The target is a bacterial Rieske domain-containing protein: MLTCPQHGWSEFRLENTSRYSLSYLDDIAFEWLEQAIHGLENLYPFCVKGNLEPDRFLCVVSHWHCHIIIENDDRCPLDKDEIIHEFSDTNMLDFCRYLYEDISKNINEWASFVSYNNENTEVKFQELTNLLEKLRLLIISKEEYFGKGRGFT

The starting design is a 71-residue minibinder: RVLQSPDGHEYYSVYRLDGRWRVFQFAFAGGLQPNPRAPVFVTDDPDEIYEYLEPDDETRADLQEIIDAQR

A model of the two together, with the target as the first chain:
Amino acid sequence: MLTCPQHGWSEFRLENTSRYSLSYLDDIAFEWLEQAIHGLENLYPFCVKGNLEPDRFLCVVSHWHCHIIIENDDRCPLDKDEIIHEFSDTNMLDFCRYLYEDISKNINEWASFVSYNNENTEVKFQELTNLLEKLRLLIISKEEYFGKGRGFT
Amino acid sequence: RVLQSPDGHEYYSVYRLDGRWRVFQFAFAGGLQPNPRAPVFVTDDPDEIYEYLEPDDETRADLQEIIDAQR
Repeated sequence: MLTCPQHGWSEFRLENTSRYSLSYLDDIAFEWLEQAIHGLENLYPFCVKGNLEPDRFLCVVSHWHCHIIIENDDRCPLDKDEIIHEFSDTNMLDFCRYLYEDISKNINEWASFVSYNNENTEVKFQELTNLLEKLRLLIISKEEYFGKGRGFT
Repeated sequence: RVLQSPDGHEYYSVYRLDGRWRVFQFAFAGGLQPNPRAPVFVTDDPDEIYEYLEPDDETRADLQEIIDAQR
């Protein structure tokens, strides 16, 4: 879903979607983990944001699918023809599993993703570790809900 | 699937949980505030969602599909 960050960029892709290069202008690991924790904890749809420079990325994660929305940078979304929409059958639980795995795998790179101002990477590493553990426990606790929904309605 | 507001500045997710209909608002708001964590509208009657969102004809058809899929 998210590649190891390199030179201030990570590639985002879900099944049957285009690839999107997300820049370090957003601290993706922290922002996405916080949104996923809140969404999964309450079983609410949530959204995650990114910056494509110059375009803006939004992904709305619902229980049974994701909706990707791409808008241009001028903040004039009234031209519906310029808005890109993509859909993935990736469910909320699988999105959270991919997020957990991809951040965990490259936690040091994600802790320094937005470190152009020499912030304390060790503090960020510990914060990511805490967020990852919280998401891991929520994934386990919600597995039955999403297993029951498959083939249900 | 999310619905776009008539002015194009917001996106809405209409969601049913525990027999209650919830509307969530998402926007490309700047990095100063996160997207809302709670629903902006909750109702037991899905007809009230039409009054809340005030959809145009195209969006109304999409909203009807979303509601029917979650009965």

The site spans target strands carrying Cys47, Leu58, Val60 and Glu71, a loop bearing Tyr44 and Pro45, and a helix presenting His38. The binder meets it with two strands and several loops. Every structure and binding outcome here comes from computation, and nothing has been measured. Each mutant is made from, and compared with, the current lead, the best design so far. Replacements always refer to the binder.

Problem. How does N35S change affinity for the target?

Solution. It probably leaves it unchanged, and the starting design remains the current lead. Binder loop residue Asn35 rests against target Cys47, whereas serine only grazes target Gln35. Binder Pro34 picks up contacts with both, perhaps offsetting losses elsewhere.

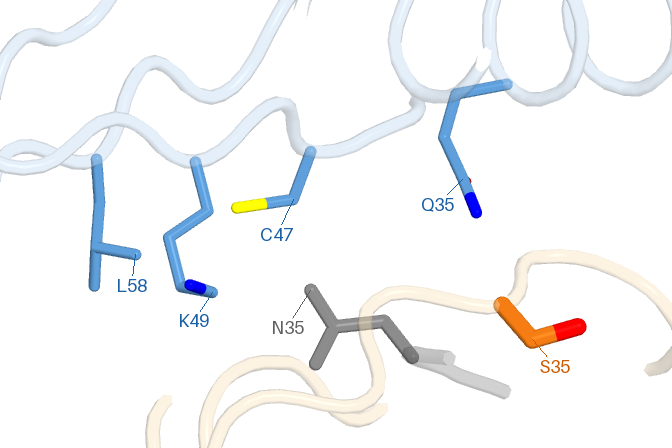
N35S beside target Gln35 and Cys47, with the old side chain gray, the new one orange and target residues blue. Here and below, any dashes link polar atoms that lie close in one sampled model; a bond that most other predictions lack is treated as absent in the text.

Problem. Will F28W let the binder engage the target more strongly?

Solution. Yes, stronger binding is predicted, and this mutant becomes the current lead. In a binder loop, Phe28 lies against target Arg56, Phe57, Leu58, Ile69 and Glu71. Tryptophan keeps Arg56 but turns to target Lys49, Gly50 and Asn51, while binder Tyr11 takes up Leu58. Moving a nonpolar ring away from charged Glu71 may be part of the benefit.

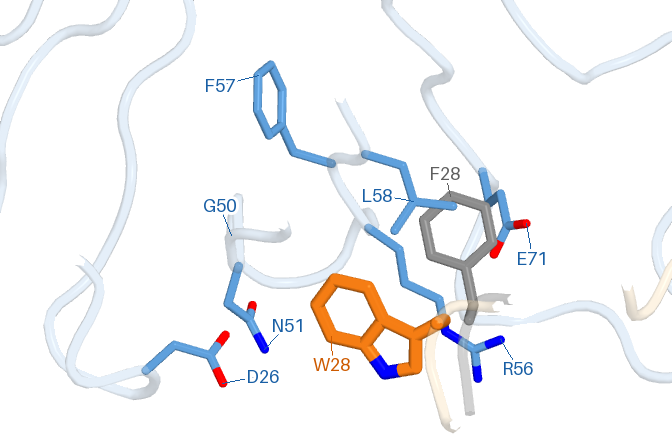
F28W with target Gly50, Asn51, Arg56 and Glu71.

Problem. Should we expect the mutant with N35K and P39V to keep, gain or lose binding?

Solution. It is likely to lose a great deal. Binder Asn35 brushes target Gln35 and binder Pro39 sits on target Tyr44, but the mutant cannot be placed reliably on the target. We have no new contacts to read and cannot blame either loop replacement alone.

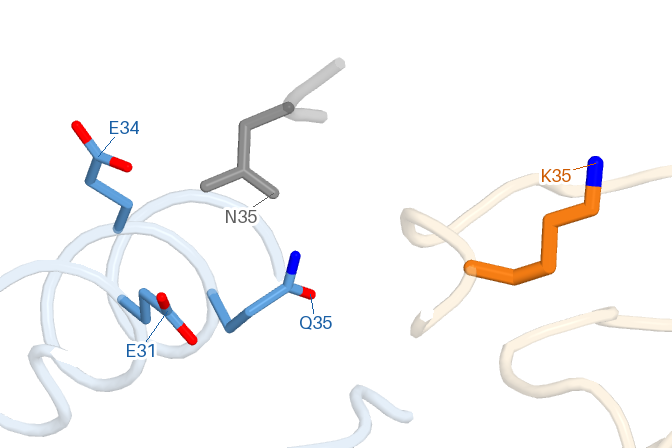
N35K laid onto the earlier design's pose, near target Glu31, Glu34 and Gln35.

Problem. What does S13A do to affinity?

Solution. Probably very little, so Ser13 stays. On the binder's first strand, serine skims target Pro45 and Ser62, while alanine settles against Pro45. The hydroxyl appears dispensable.

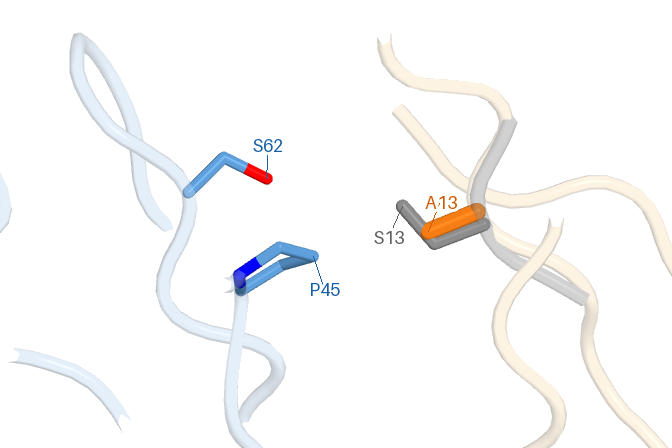
S13A with target Pro45 and Ser62.

Problem. Does A38E give the binder a firmer hold?

Solution. Yes, the modelled hold is firmer, and A38E is carried forward. Binder Ala38 has no stable partner, but glutamate reaches from its loop to hydrogen-bond with target His38. Binder Arg37 also gains a salt bridge to target Glu34, and binder Arg22 meets target Tyr44. Offering histidine a hydrogen-bond acceptor plausibly helps secure this edge.

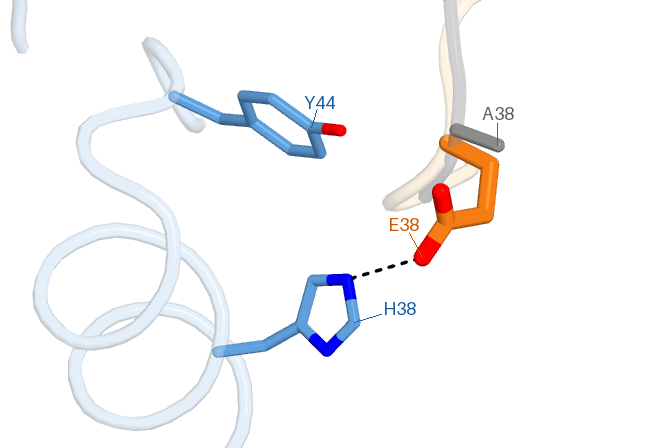
A38E with target His38 and Tyr44.

Problem. How does affinity respond to F26E?

Solution. It is predicted to fall. From the binder's second strand, Phe26 covers target Pro45, Phe46, Cys47 and Val60, of which glutamate retains only Val60. The likely cost is uncovering a hydrophobic patch and putting a charge beside it.

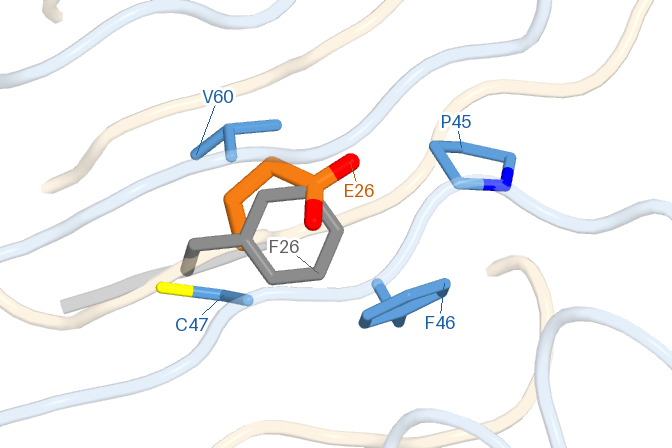
F26E with target Pro45, Phe46, Cys47 and Val60.

Problem. Will W28L and R37L together strengthen binding?

Solution. No, far weaker binding is predicted. Binder Trp28 contacts target Lys49, Gly50, Asn51, Arg56 and Leu58 in the current lead, while Leu28 meets only target Glu71. Binder Leu37 touches target Gln35 and His38 but cannot make arginine's salt bridge to target Glu34. This mutant alone cannot separate the two effects.

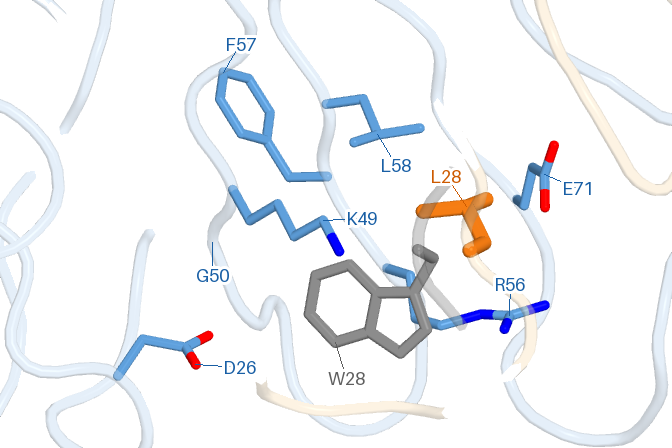
W28L with target Lys49, Gly50, Arg56 and Glu71.

Problem. Is the D7E mutant expected to keep, gain or lose binding?

Solution. It is likely to keep it, and the current lead stands. Binder loop residue Asp7 has no lasting contact, and the longer glutamate scarcely reaches target Leu78, apparently too lightly to matter.

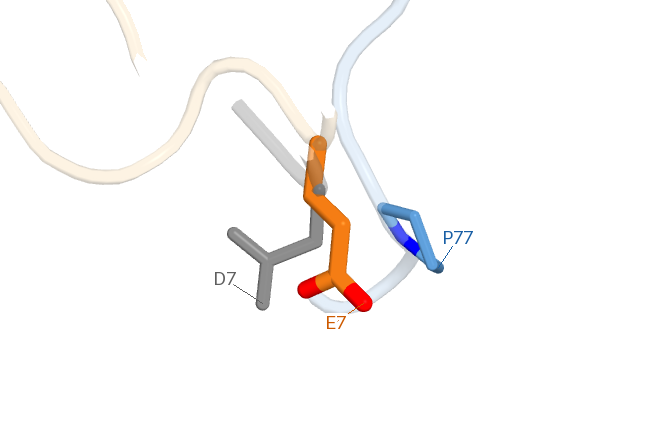
D7E near target Pro77.

Problem. How does R37G change affinity?

Solution. It probably leaves it about the same, and Arg37 is retained. Binder Arg37 lies along target Glu34 and His38, forming a salt bridge with the former. Glycine gives this up but hydrogen-bonds to His38 through its backbone, so the salt bridge seems optional.

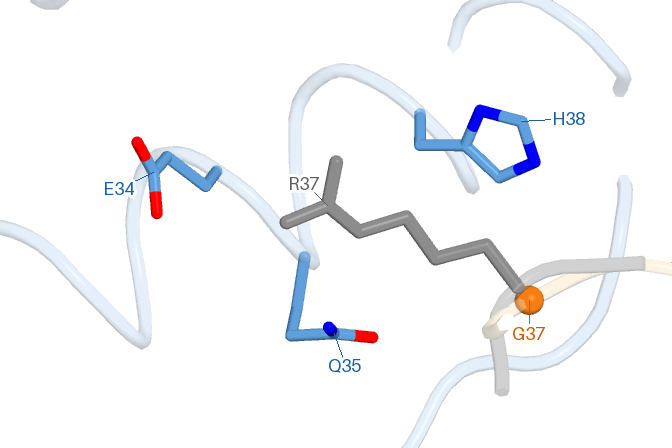
R37G with target Glu34, Gln35 and His38.

Problem. Will W28L on its own make the binder engage more strongly?

Solution. No, it is expected to engage less strongly. Leucine keeps target Arg56 and Leu58 but trades target Lys49, Gly50 and Asn51 for Glu71, a poor partner for a hydrocarbon. The loss is smaller than with R37L included, suggesting that R37L adds harm in that pairing.

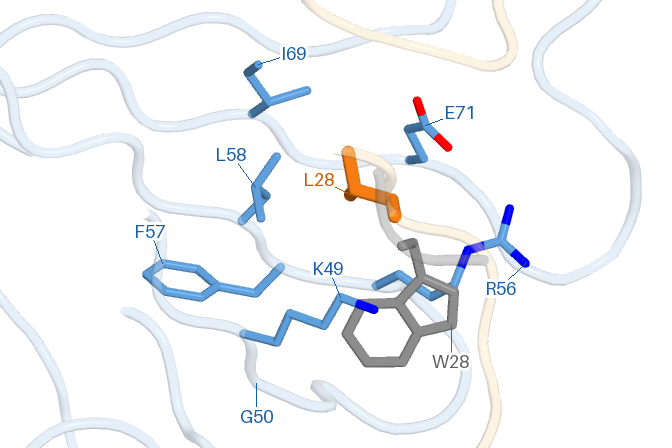
W28L with target Arg56, Leu58 and Glu71.

Problem. Would the reversion W28F keep, gain or lose binding?

Solution. It is likely to lose binding. Phenylalanine leaves target Lys49, Gly50 and Asn51 and returns to target Phe57, Ile69 and Glu71, while binder Tyr11 loses target Leu58. The preference for tryptophan over phenylalanine thus persists with binder Glu38 present.

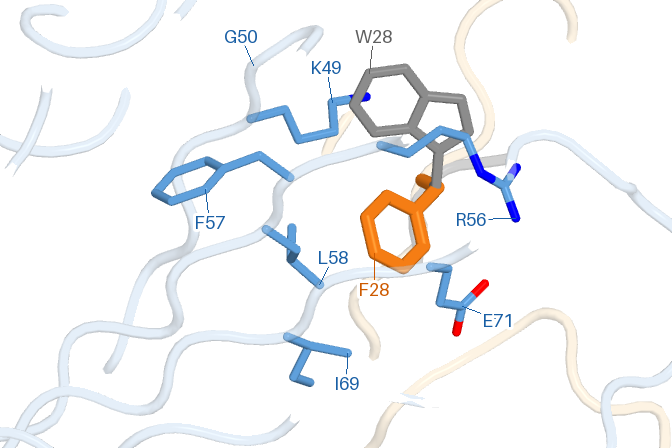
W28F with target Lys49, Phe57, Ile69 and Glu71.

Problem. What happens to affinity with D7Q?

Solution. It is predicted to hold steady, so Asp7 stays. Neither aspartate nor glutamine makes a consistent target contact, and the charge at this binder position appears unimportant.

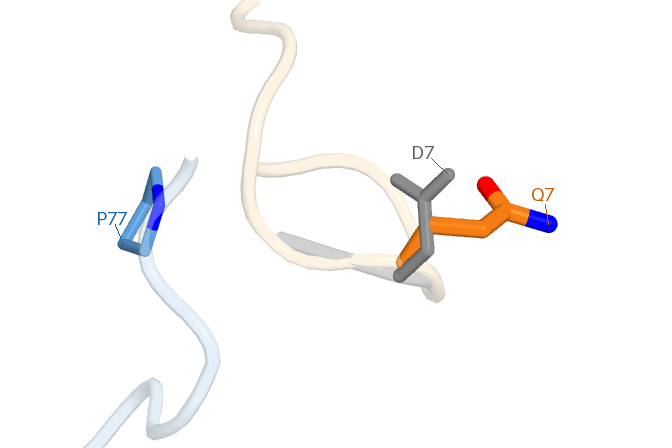
D7Q near target Pro77.

Problem. Will Y15L tighten the binder's grip?

Solution. Yes, a tighter grip is predicted, making this the current lead. On the binder's first strand, Tyr15 contacts target Pro45, Ser62 and His63 and hydrogen-bonds to the His63 backbone. Leucine instead nestles against target Tyr44 and Pro45. A better nonpolar fit on that loop may outweigh the lost hydrogen bond.

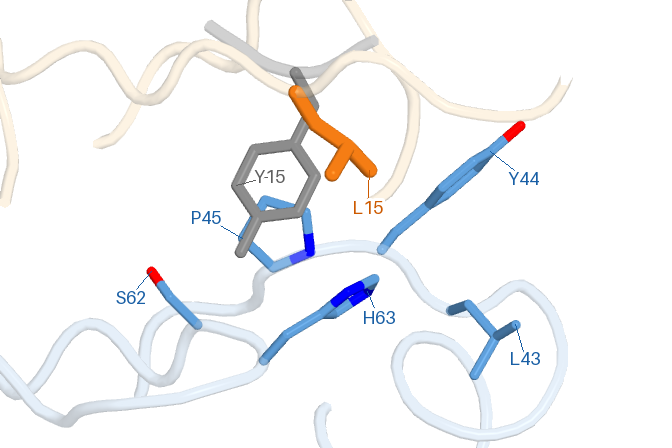
Y15L with target Tyr44, Pro45, Ser62 and His63.

Problem. Do we expect L15E to keep, gain or lose binding?

Solution. A loss is likely. Glutamate keeps target Pro45 but gives up leucine's contact with target Tyr44, which binder Arg22 loses too. A carboxylate presumably suits these ring surfaces poorly, because they offer little in return for the water it must shed.

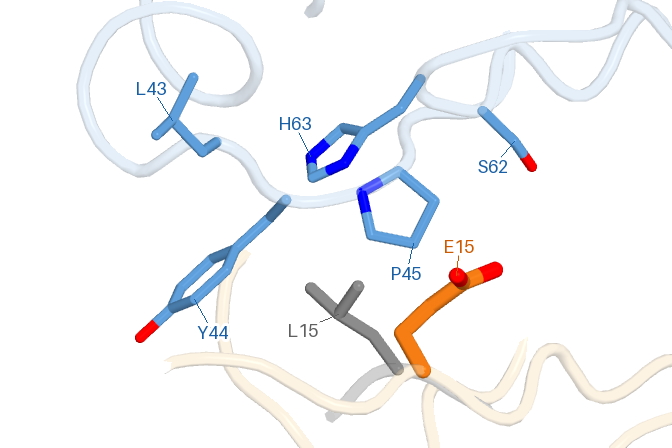
L15E with target Leu43, Tyr44 and Pro45.

Problem. How does A27L affect affinity?

Solution. It probably makes no real difference and is not adopted. At this binder loop position, alanine and leucine both merely graze target Leu58, so the extra bulk seems to find nothing to fill.

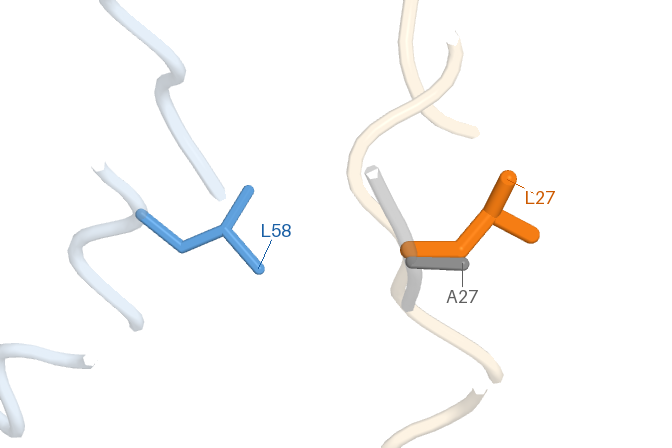
A27L with target Leu58.

Problem. Will W28K let the binder engage more strongly?

Solution. No, about as strongly in the prediction, and Trp28 stays. Tryptophan spreads over target Lys49, Gly50, Asn51, Arg56 and Leu58, whereas lysine hardly reaches Arg56. The contacts do not explain why lysine is tolerated when leucine and phenylalanine fall short.

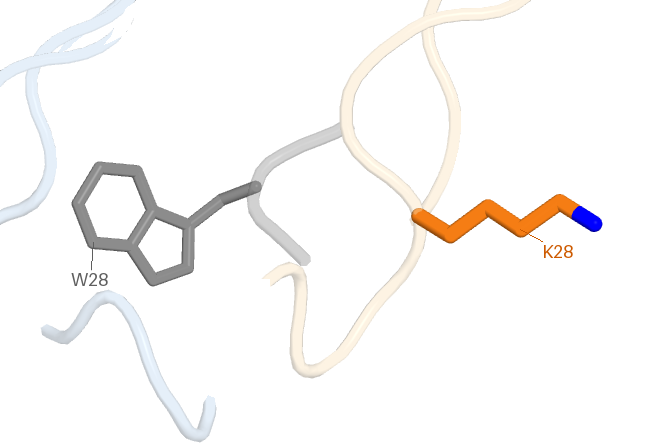
W28K, with the old binder laid onto the new pose and no target residue close enough to draw.

Problem. Should the Y11V mutant keep, gain or lose binding?

Solution. It is likely to lose binding. From the binder's first strand, Tyr11 lies across target Leu58, Ile69 and Glu71 and hydrogen-bonds to Glu71. Valine, shorter and without a hydroxyl, reaches only Ile69. A new hydrogen bond from binder Gln4 to target His85 apparently cannot compensate.

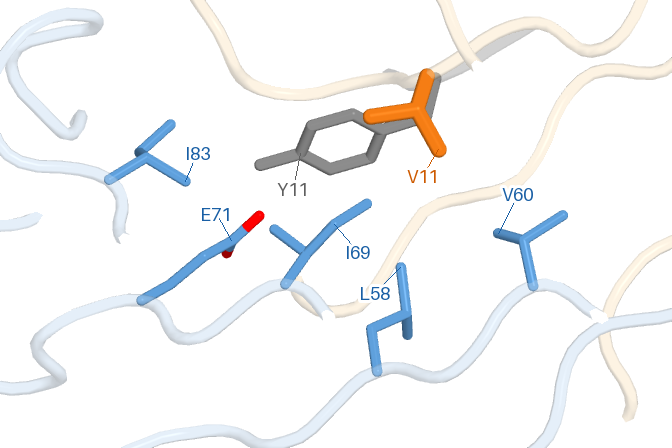
Y11V with target Leu58, Ile69 and Glu71.

Problem. How do V2A and A27S together change affinity?

Solution. They probably raise it, and both enter the current lead. Binder Ala2 sheds valine's packing against target His67 but keeps the backbone hydrogen bond to it and the contact with target Val60. Binder Ser27 skims target Lys49 as well as Leu58, and neighboring Trp28 gains a backbone hydrogen bond to Lys49. That bond may help, though neither loop replacement can take the credit alone.

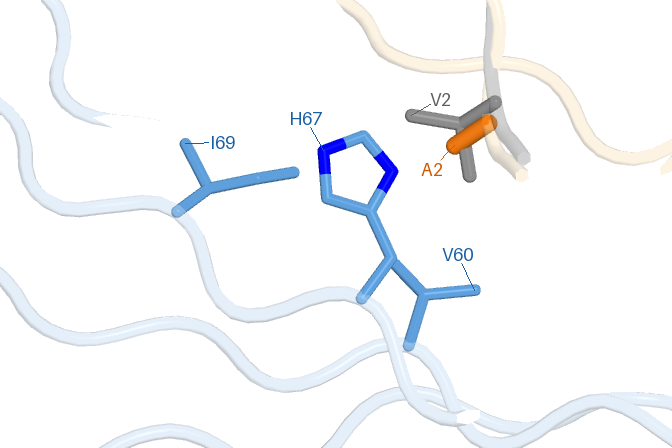
V2A with target Val60, His67 and Ile69.

Problem. Will P39V with A69H make the binder engage more strongly?

Solution. No, the computed binding is far weaker. Binder Val39 touches target Tyr44 as proline does, and His69, in the binder's second helix, reaches target Trp64 where alanine has no stable partner. Meanwhile binder Leu15 loses target Tyr44 and Pro45, and binder His9 loses target Leu78. Both mutants containing P39V fare very badly, so proline's rigidity may support its loop, but that replacement is never tested alone.

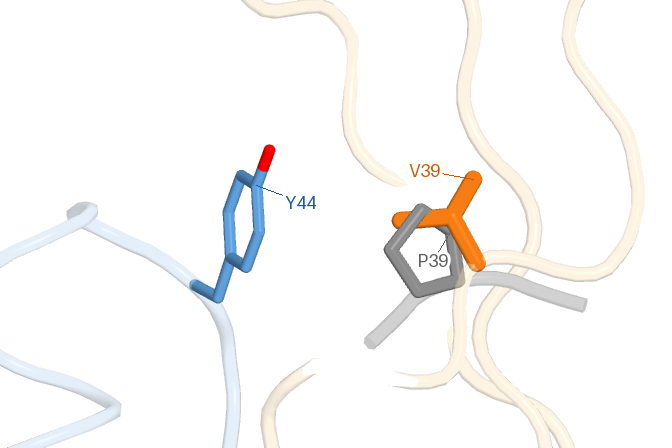
P39V with target Tyr44.

The best design overall carries V2A, Y15L, A27S, F28W and A38E. Its interface is modelled with confidence, and it is predicted to bind far better than the starting design.

Its sequence is: RALQSPDGHEYYSVLRLDGRWRVFQFSWAGGLQPNPREPVFVTDDPDEIYEYLEPDDETRADLQEIIDAQR

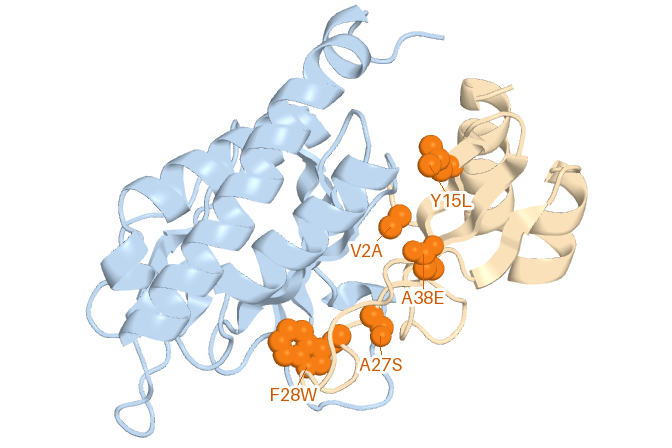
The whole final complex, with the target pale blue, the binder pale orange and side chains that differ from the start as orange spheres.

What, then, does this target want? The predictions favor a nonpolar core on the binder's strands. Phe26 covers the target patch of Pro45, Phe46, Cys47 and Val60, while binder Leu15 and Phe24 meet target Tyr44 and Pro45. At binder position 11 they favor tyrosine, whose ring spans target Leu58 and Ile69 and which also hydrogen-bonds to target Glu71.

Around that core, they favor glutamate at binder position 38 as a partner for target His38. At binder position 28, tryptophan against target Lys49, Gly50, Asn51 and Arg56 does better than phenylalanine or leucine, although lysine does about as well. Small residues at binder positions 2 and 27 are favored as a pair, and positions 7, 13, 35 and 37 tolerate the single replacements tried.

The predictions argue against glutamate at binder positions 15 and 26, against shortening Tyr11 to valine, and against combining leucines at 28 and 37. With less certainty, they also favor leaving binder Pro39 in place.